A tyrosine on one of the target's helices lay in the middle of this site, with a histidine to one side, an isoleucine to the other and arginines around the rim. The target was a MerR family transcriptional regulator from Nocardia xishanensis, and the binder was a 79-residue minibinder. All structures and binding effects described here were predicted by computation rather than measured.

Target sequence: MLEVNSRPAPEPDRSDFQTGLSIAEAARRTGVSVHTLRYYERAGLVVSAVGRTAAGRRRYQQLDLDWITICTKLRATGMPIRTIRRFAELISAGDGNEQERLALLEAHRADVTAKLTETQKNLELIDHKIDVYRSWLATGDASQLWAPRREAEAR

Starting binder sequence: SDEIEALVEQAFDLLDRALAVLEESGGKFNDELEVILERLLPLFETGGKEPLSEAEIERIRGEVDIIRDMLEDVEERAQ

Modelled complex:
């Protein structure tokens, strides 16, 4: 499971922008496209500015990759982009707002739980259909199966 | 291809415009803008993969057109 609340502050050995990964390498490492990384940065889904070389090229450190991975996983849970932006903003602002971060996660948990419940109901319907067909295969009694009505007979 | 690059550029323009409305509207259009932002994201995933089939390019073009229409509606209402 994701551990978004415990990510440590960046700890670079050298504040050397040339030791990080290129955007192409970061994309390969995190499994998203280069354009998605640009989207994350532009839409404010990153917790800190990605370092840049003197020529303006992005340099990704391990902590940047860790957040990109977390962000991608949060998207996969269905977390709204605006909520991810707010979460990143709270983390970027530093210590002291952990209750606010928790509140965002709890609200999203409620949304995911609601979707899980609805999916469970859909599964129960399918399980019922399967049971009816399994009964037919075991007994030859098709009384629970839908069958087309003959138009001539229905008139 | 040049066609894919043009579509990606259009998608980034739509992104910038959607974010501008998001910041300027004080929450008025959050639901509509969330849909736009979420629909844009897969285009960047797909548009970054090469090569793409003609069918995939047409699907992306159609999606960009839909998002543009959605955003233009929001922009007009935000004026």
């Amino acid at each position: 499971m994701l551990e978004v609340n415990s990510r440590p502050a960046p700890e670079p050995d050298r504040s050397d922008f040339q030791t990080g990964l290129s955007i192409a390498e970061a994309a390969r490492r995190t499994g998203v496209s280069v354009h998605t990384l640009r989207y994350y940065e532009r839409a404010g889904l990153v917790v800190s500015a990605v370092g840049r070389t003197a020529a303006g090229r992005r340099r990704y450190q391990q902590l940047d990759l860790d957040w990109i991975t977390i962000c991608t996983k949060l998207r996969a849970t269905g977390m709204p982009i605006r909520t991810i932006r707010r979460f990143a903003e709270l983390i970027s602002a530093g210590d002291g707002n952990e209750q606010e971060r928790l509140a965002l996660l709890e609200a999203h948990r409620a949304d995911v739980t609601a979707k899980l419940t609805e999916t469970q109901k859909n599964l129960e319907l399918i399980d019922h259909k399967i049971d009816v067909y399994r009964s037919w295969l075991a007994t030859g009694d098709a009384s629970q199966l839908w069958a087309p009505r003959r138009e001539a007979e229905a008139r | 291809s040049d066609e894919i690059e043009a579509l990606v550029e259009q998608a980034f323009d739509l992104l910038d415009r959607a974010l501008a409305v998001l910041e300027e509207s004080g929450g008025k259009f959050n639901d509509e803008l969330e849909v736009i932002l979420e629909r844009l994201l897969p285009l960047f995933e797909t548009g970054g993969k090469e090569p793409l089939s003609e069918a995939e390019i047409e699907r992306i073009r159609g999606e960009v057109d839909i998002i543009r229409d959605m955003l233009e509606d929001v922009e007009e209402r935000a004026q």

Two binder helices made the starting interface. On helix 1, Val8 lay against the target's His35, Phe12 against Arg38 and Arg42, Leu15 against Tyr39 and Arg42, Leu19 against Ala43, and Leu22 against Arg82 and Arg85. The binder's Asp16 formed a salt bridge with Arg42.

On helix 2, Asn30 and Glu34 engaged the target's Pro80 to Arg82 segment, while Leu37 touched Ile81 and shared a backbone hydrogen bond with Tyr39. Further along the binder, Leu41 met the target's Tyr39 and Arg75, Phe44 met Ser33, His35 and Tyr39, and Glu45 met Thr36 and Arg75. This design was the first baseline, and each mutant was built on the baseline of the moment and compared with it.

With L15Q/L37S, predicted affinity fell sharply. No reliable complex emerged, so there were no new contacts to inspect. Binder Leu15 had covered the target's Tyr39 and Arg42, and Leu37 had covered Ile81. Polar side chains probably removed too much of that hydrophobic surface, although the two substitutions could not be judged separately.

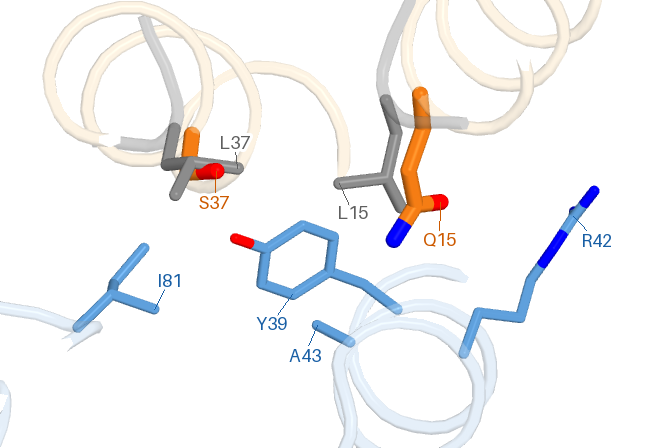
L15Q/L37S is shown with the old side chains in gray, the new ones in orange, and target Tyr39, Arg42, Ala43 and Ile81 in blue. Throughout, dashed lines are the polar contacts of just the one model drawn; some don't hold up in repeat predictions, and the text doesn't count them.

V8I/L52S was favored by the calculation and became the baseline. Binder Ile8 rested on the target's His35 as valine had, perhaps covering the ring better with its extra carbon. Position 52, in a binder loop, made no lasting contact as either leucine or serine, and binder Glu45 lost its hydrogen bond to target Thr36. The contacts did not establish which substitution produced the gain.

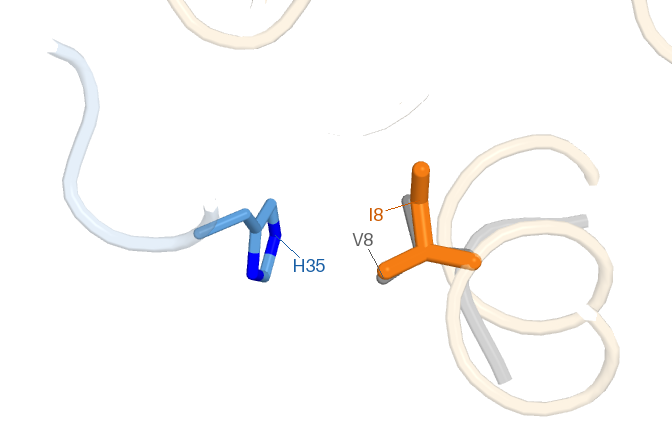
V8I is shown beside the target's His35.

E34M left predicted affinity about where it was and was not kept. The glutamate had lain against target Pro80, Ile81 and Arg82, accepting backbone hydrogen bonds from the latter two and pairing with the arginine's charge. Methionine simply leaned on Arg82 and Arg85, and binder Asn30 let go of Arg82. However, binder Glu38 moved onto Ile81 and bonded to its backbone, while Phe12 reached the target's His35. These gains may have offset the losses.

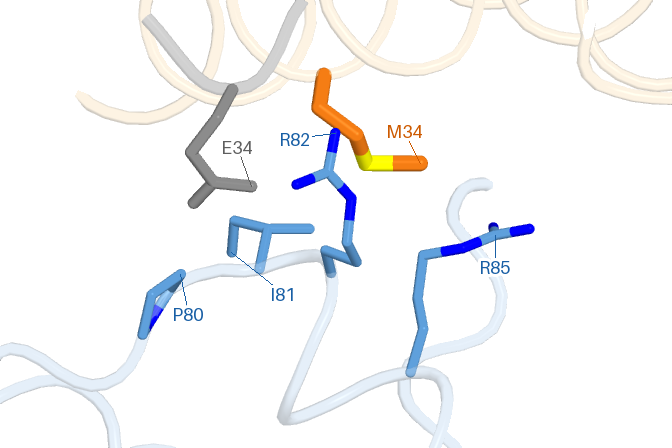
E34M is shown with target Pro80, Ile81, Arg82 and Arg85.

The predicted effect of D31K/E38R was strongly negative, and the binder could no longer be placed with confidence. Its Asp31 had only grazed the target's Arg82, and its Glu38 had only grazed Pro80 and Ile81. Little direct contact was at stake, so repulsion seemed the likelier cause: two acids had become bases near an arginine-rich surface.

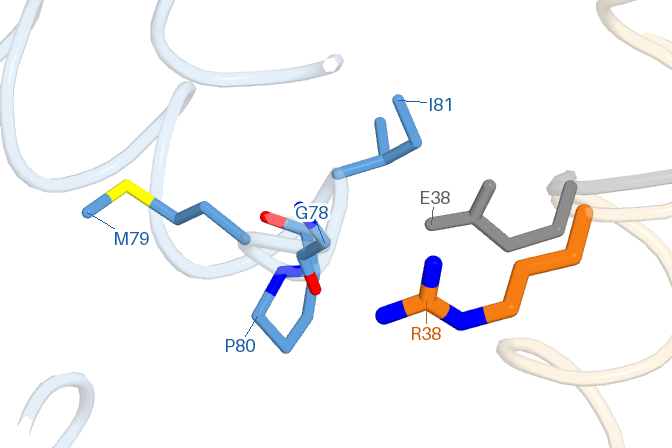
E38R is laid onto the baseline pose beside target Gly78, Met79, Pro80 and Ile81.

E9W/E45T was predicted to bind far more weakly. In the baseline, binder Glu9 paired with target Arg38 and binder Glu45 with target Arg75, whereas the mutant had no dependable bound structure. Neither tryptophan nor threonine can form a salt bridge, which offered a plausible explanation, though the bulk of the indole may also have mattered.

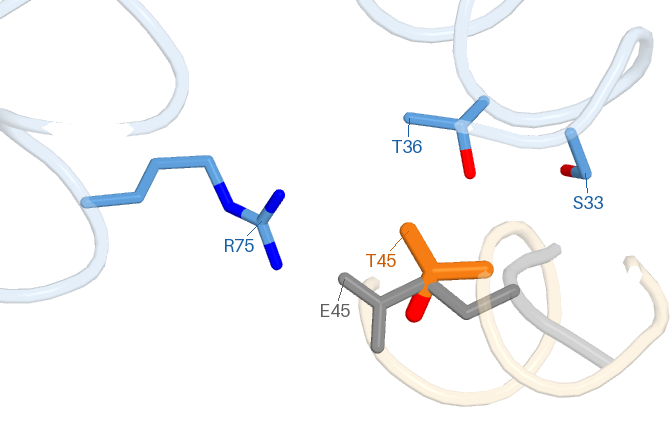
E45T is overlaid on the baseline pose with target Ser33, Thr36 and Arg75.

The calculation strongly disfavored E34L/E38F and found no convincing way to dock it. The mutant gave up the carboxylate with which binder Glu34 had held the target's Ile81 and Arg82. It also lacked Glu38, which had stepped in when position 34 was methionine. One reading was that this stretch of target backbone needed at least one acidic partner.

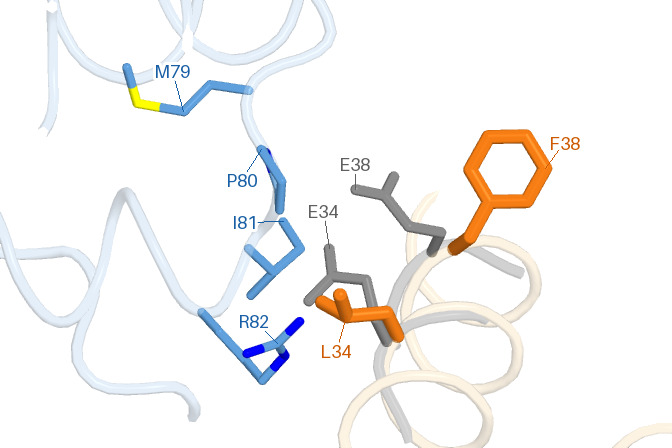
E34L/E38F is placed on the baseline pose near target Met79, Pro80, Ile81 and Arg82.

L40D/L41F was computed to be highly unfavorable, leaving the binding mode unresolved. Binder Leu40 had just brushed the target's Tyr39, while Leu41 had sat against Tyr39 and Arg75. Aspartate may have been costly to desolvate beside the tyrosine, or the rigid phenylalanine may have fitted poorly where leucine had been.

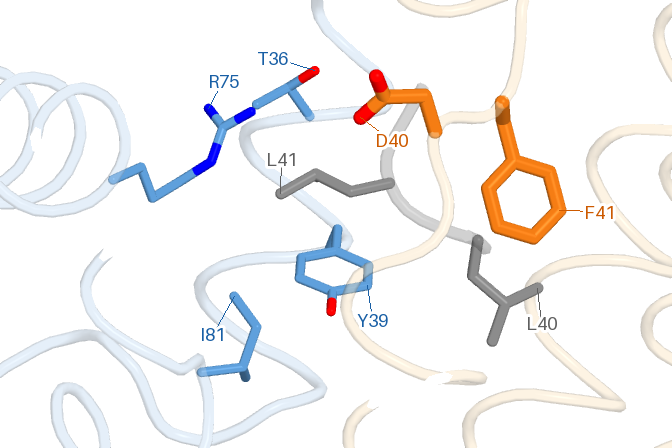
L40D/L41F is superimposed on the baseline pose with target Thr36, Tyr39, Arg75 and Ile81.

Predicted affinity rose with L40V/G47V, and both substitutions joined the baseline. Binder Val40 made real contact with the target's Tyr39, which leucine had hardly reached, and Val47 met His35, where glycine had offered nothing steady. Each thus added a compact hydrophobic group against a target ring, and either or both could have supplied the benefit.

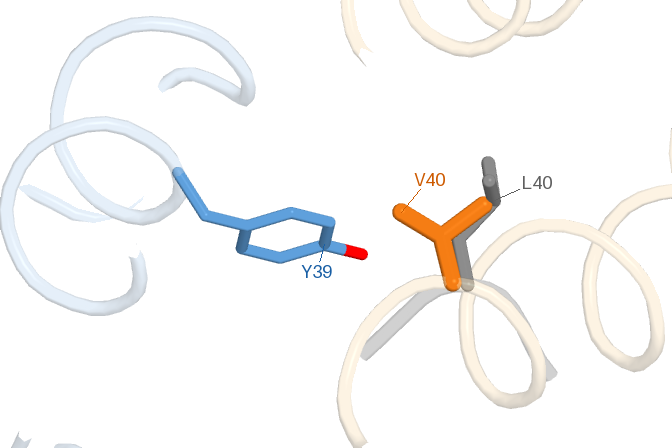
L40V is shown next to the target's Tyr39.

For L22Q/E34L the predicted effect was negative. Binder Leu22 had rested on the target's Arg82 and Arg85, but glutamine only skimmed Arg85. Leu34 touched Arg82 without the glutamate's hydrogen bonds or charge pairing. The binder also lost the contacts of Leu19 with Ala43 and Asn30 with Arg82, along with a salt bridge from its Glu23 to Arg85. Binder Glu38 again took up the Ile81 backbone, and paired with target Arg75 too, which may explain why the fall was smaller than with E34L/E38F.

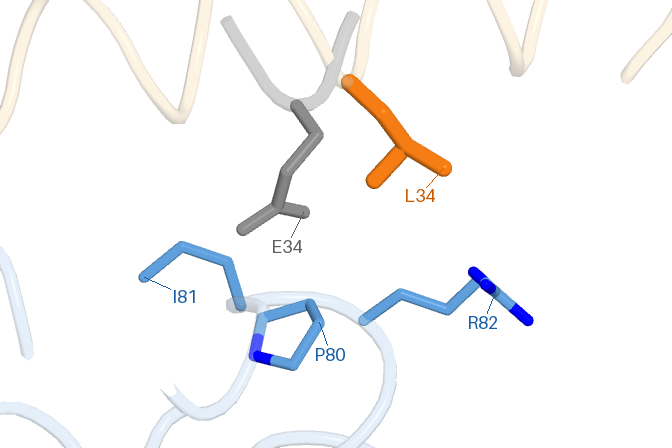
E34L is shown with target Pro80, Ile81 and Arg82.

L15A/E38S brought a large fall in predicted affinity. Binder Ala15 still touched the target's Tyr39 but no longer reached Arg42, and Ser38 made only glancing contact with Ile81. Elsewhere on binder helix 1, Glu9 lost its salt bridge to target Arg38 and Leu22 came off Arg82. Shortening Leu15 may have loosened the whole helix, though removing the acid at position 38 could have contributed.

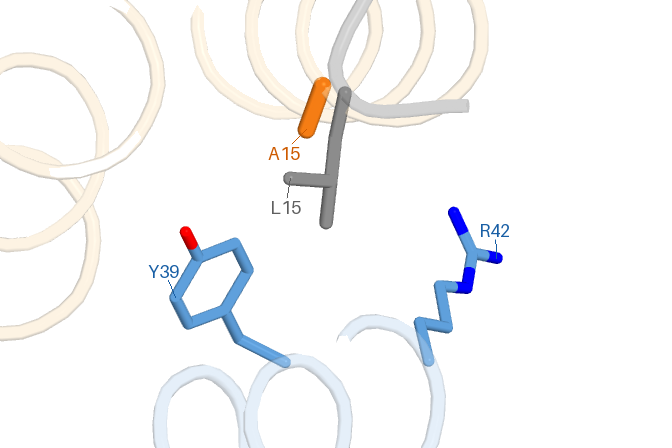
L15A is shown against target Tyr39 and Arg42.

P42A was predicted to bind more tightly and was carried forward. Neither proline nor alanine at this binder position made steady contact with the target, so the effect was presumably indirect. Proline lacks the amide hydrogen needed for regular helical bonding, and alanine may have let helix 2 settle better. Binder Glu38, a turn away, now lay against target Ile81, while Leu22 lost touch with Arg85.

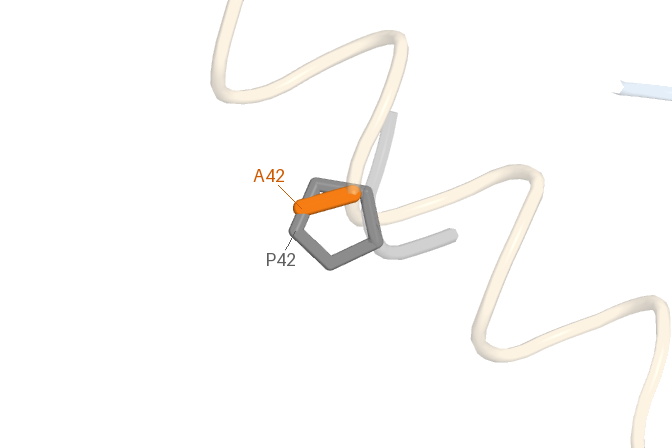
P42A is shown with no target residue close enough to draw.

F12M/L41M was computed to be roughly neutral, and the baseline stood. Binder Met12 kept phenylalanine's contact with target Arg38 and added Arg42, against which binder Asp16 now also rested. Met41 retained the target's Tyr39 and Arg75 but exchanged Thr36 for Tyr40 and Ile81, and binder Phe44 lost its backbone hydrogen bond to Ser33. Flexible hydrophobic side chains seemed acceptable here, but their wider reach brought no net advantage.

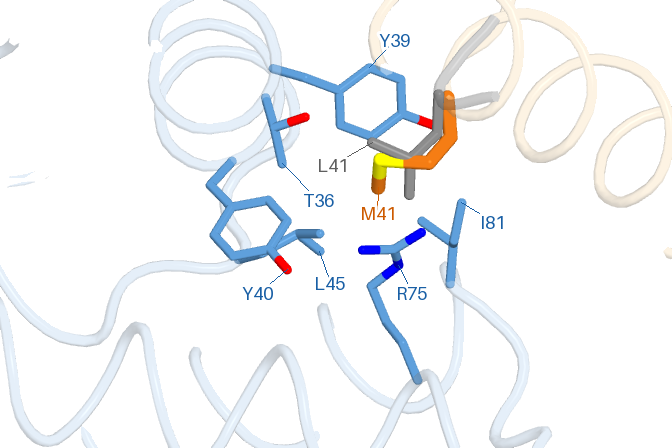
L41M is shown among target Thr36, Tyr39, Tyr40, Leu45, Arg75 and Ile81.

K28A/V35P made no appreciable difference to predicted binding and was set aside. Neither binder position engaged the target consistently before or after, although binder Leu22 slipped off Arg82. The proline may have been tolerated because it lay nearer the start of helix 2 than the one at position 42 had.

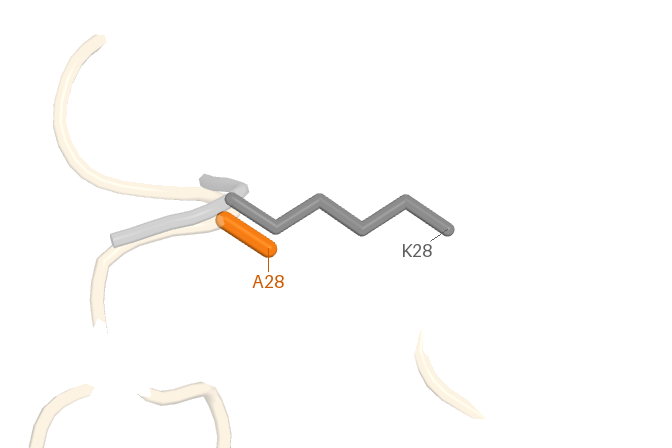
K28A is shown without target residues, none being near enough.

L15F was disfavored by the calculation. The ring kept leucine's contacts with target Tyr39 and Arg42 and added Ala43, and binder Leu37 gained contact with Tyr39. Meanwhile the target's Arg75 switched its salt bridge from binder Glu45 to Glu38, Glu45 moved against target Val32, and binder Leu22 left Arg82. These scattered shifts suggested that the larger side chain could be accommodated only by reseating the binder.

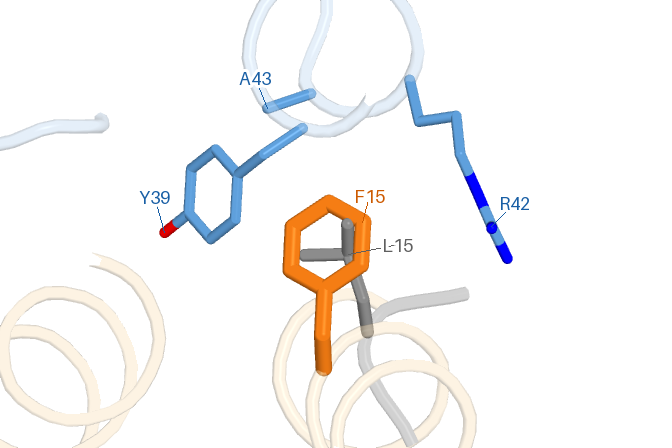
L15F is shown with target Tyr39, Arg42 and Ala43.

With V35P alone, predicted affinity was essentially unchanged, and the substitution was not adopted. Neither valine nor proline held a contact with the target. Binder Leu22 merely traded the target's Arg82 for Arg85, apparently an even exchange.

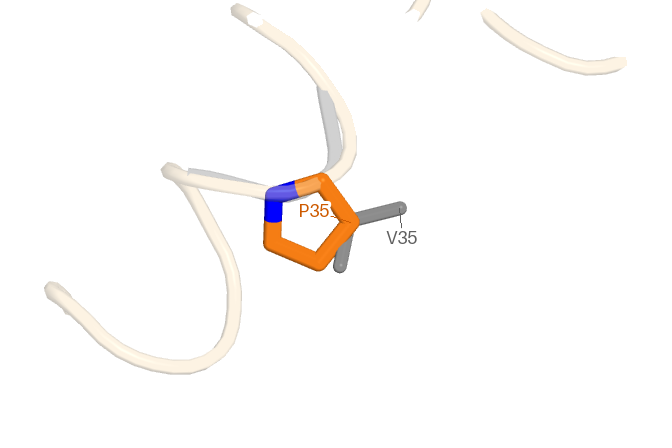
V35P is shown with no target residue within drawing range.

K28A alone was computed to be neutral and was also left out. Binder position 28 had no stable partner as lysine or alanine. The two single mutants thus indicated that the flat result of K28A/V35P had not concealed a gain cancelled by a loss.

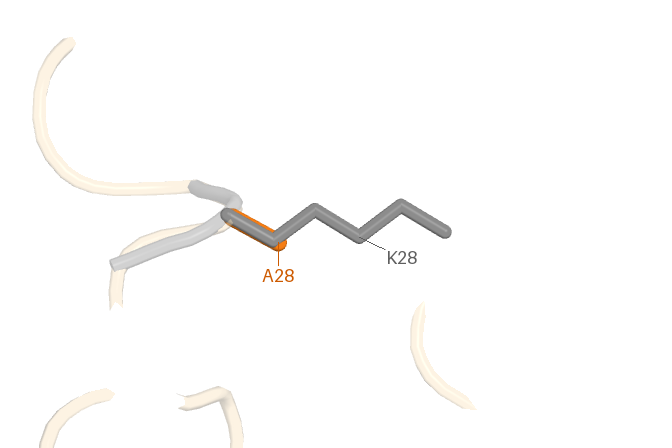
K28A is shown on its own, with no target residue near enough to appear.

The best design overall carried V8I/L40V/P42A/G47V/L52S. It was predicted to bind far more tightly than the starting design, and its interface was modelled with confidence.

Final binder sequence: SDEIEALIEQAFDLLDRALAVLEESGGKFNDELEVILERVLALFETVGKEPSSEAEIERIRGEVDIIRDMLEDVEERAQ

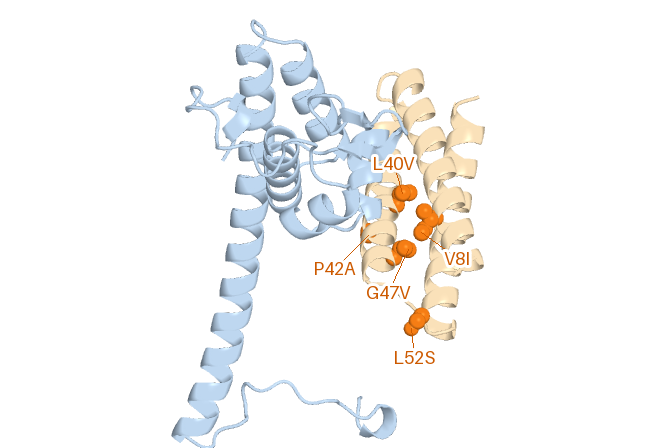
The final complex is shown with the target in pale blue, the binder in pale orange, and side chains that differ from the start as orange spheres.

Taken together, the predictions favored a closely fitted hydrophobic cover for the target's Tyr39, supplied by binder Leu15, Val40, Leu41 and Phe44, with Leu37 on the neighboring Ile81. Leucine suited position 15 best among the residues tried: phenylalanine was disfavored, and mutants containing alanine or glutamine fared much worse. Binder Ile8 and Val47 extended the cover over target His35, though each arrived with another substitution. Methionines were tolerated together at binder positions 12 and 41, and alanine was preferred to proline at 42.

Around that center, the predictions favored acids facing the target's arginines: binder Glu9 for Arg38, Asp16 for Arg42, Glu23 for Arg85, Glu34 for Arg82 and Glu45 for Arg75, although Asp16 and Glu23 were never varied. A carboxylate from binder position 34 or 38 appeared important for the target backbone at Ile81. The changes to avoid, judging mostly from paired substitutions, were removing both of those acids, turning rim acids into bases, giving up the salt bridges at positions 9 and 45, and putting polar or oversized side chains into the hydrophobic center.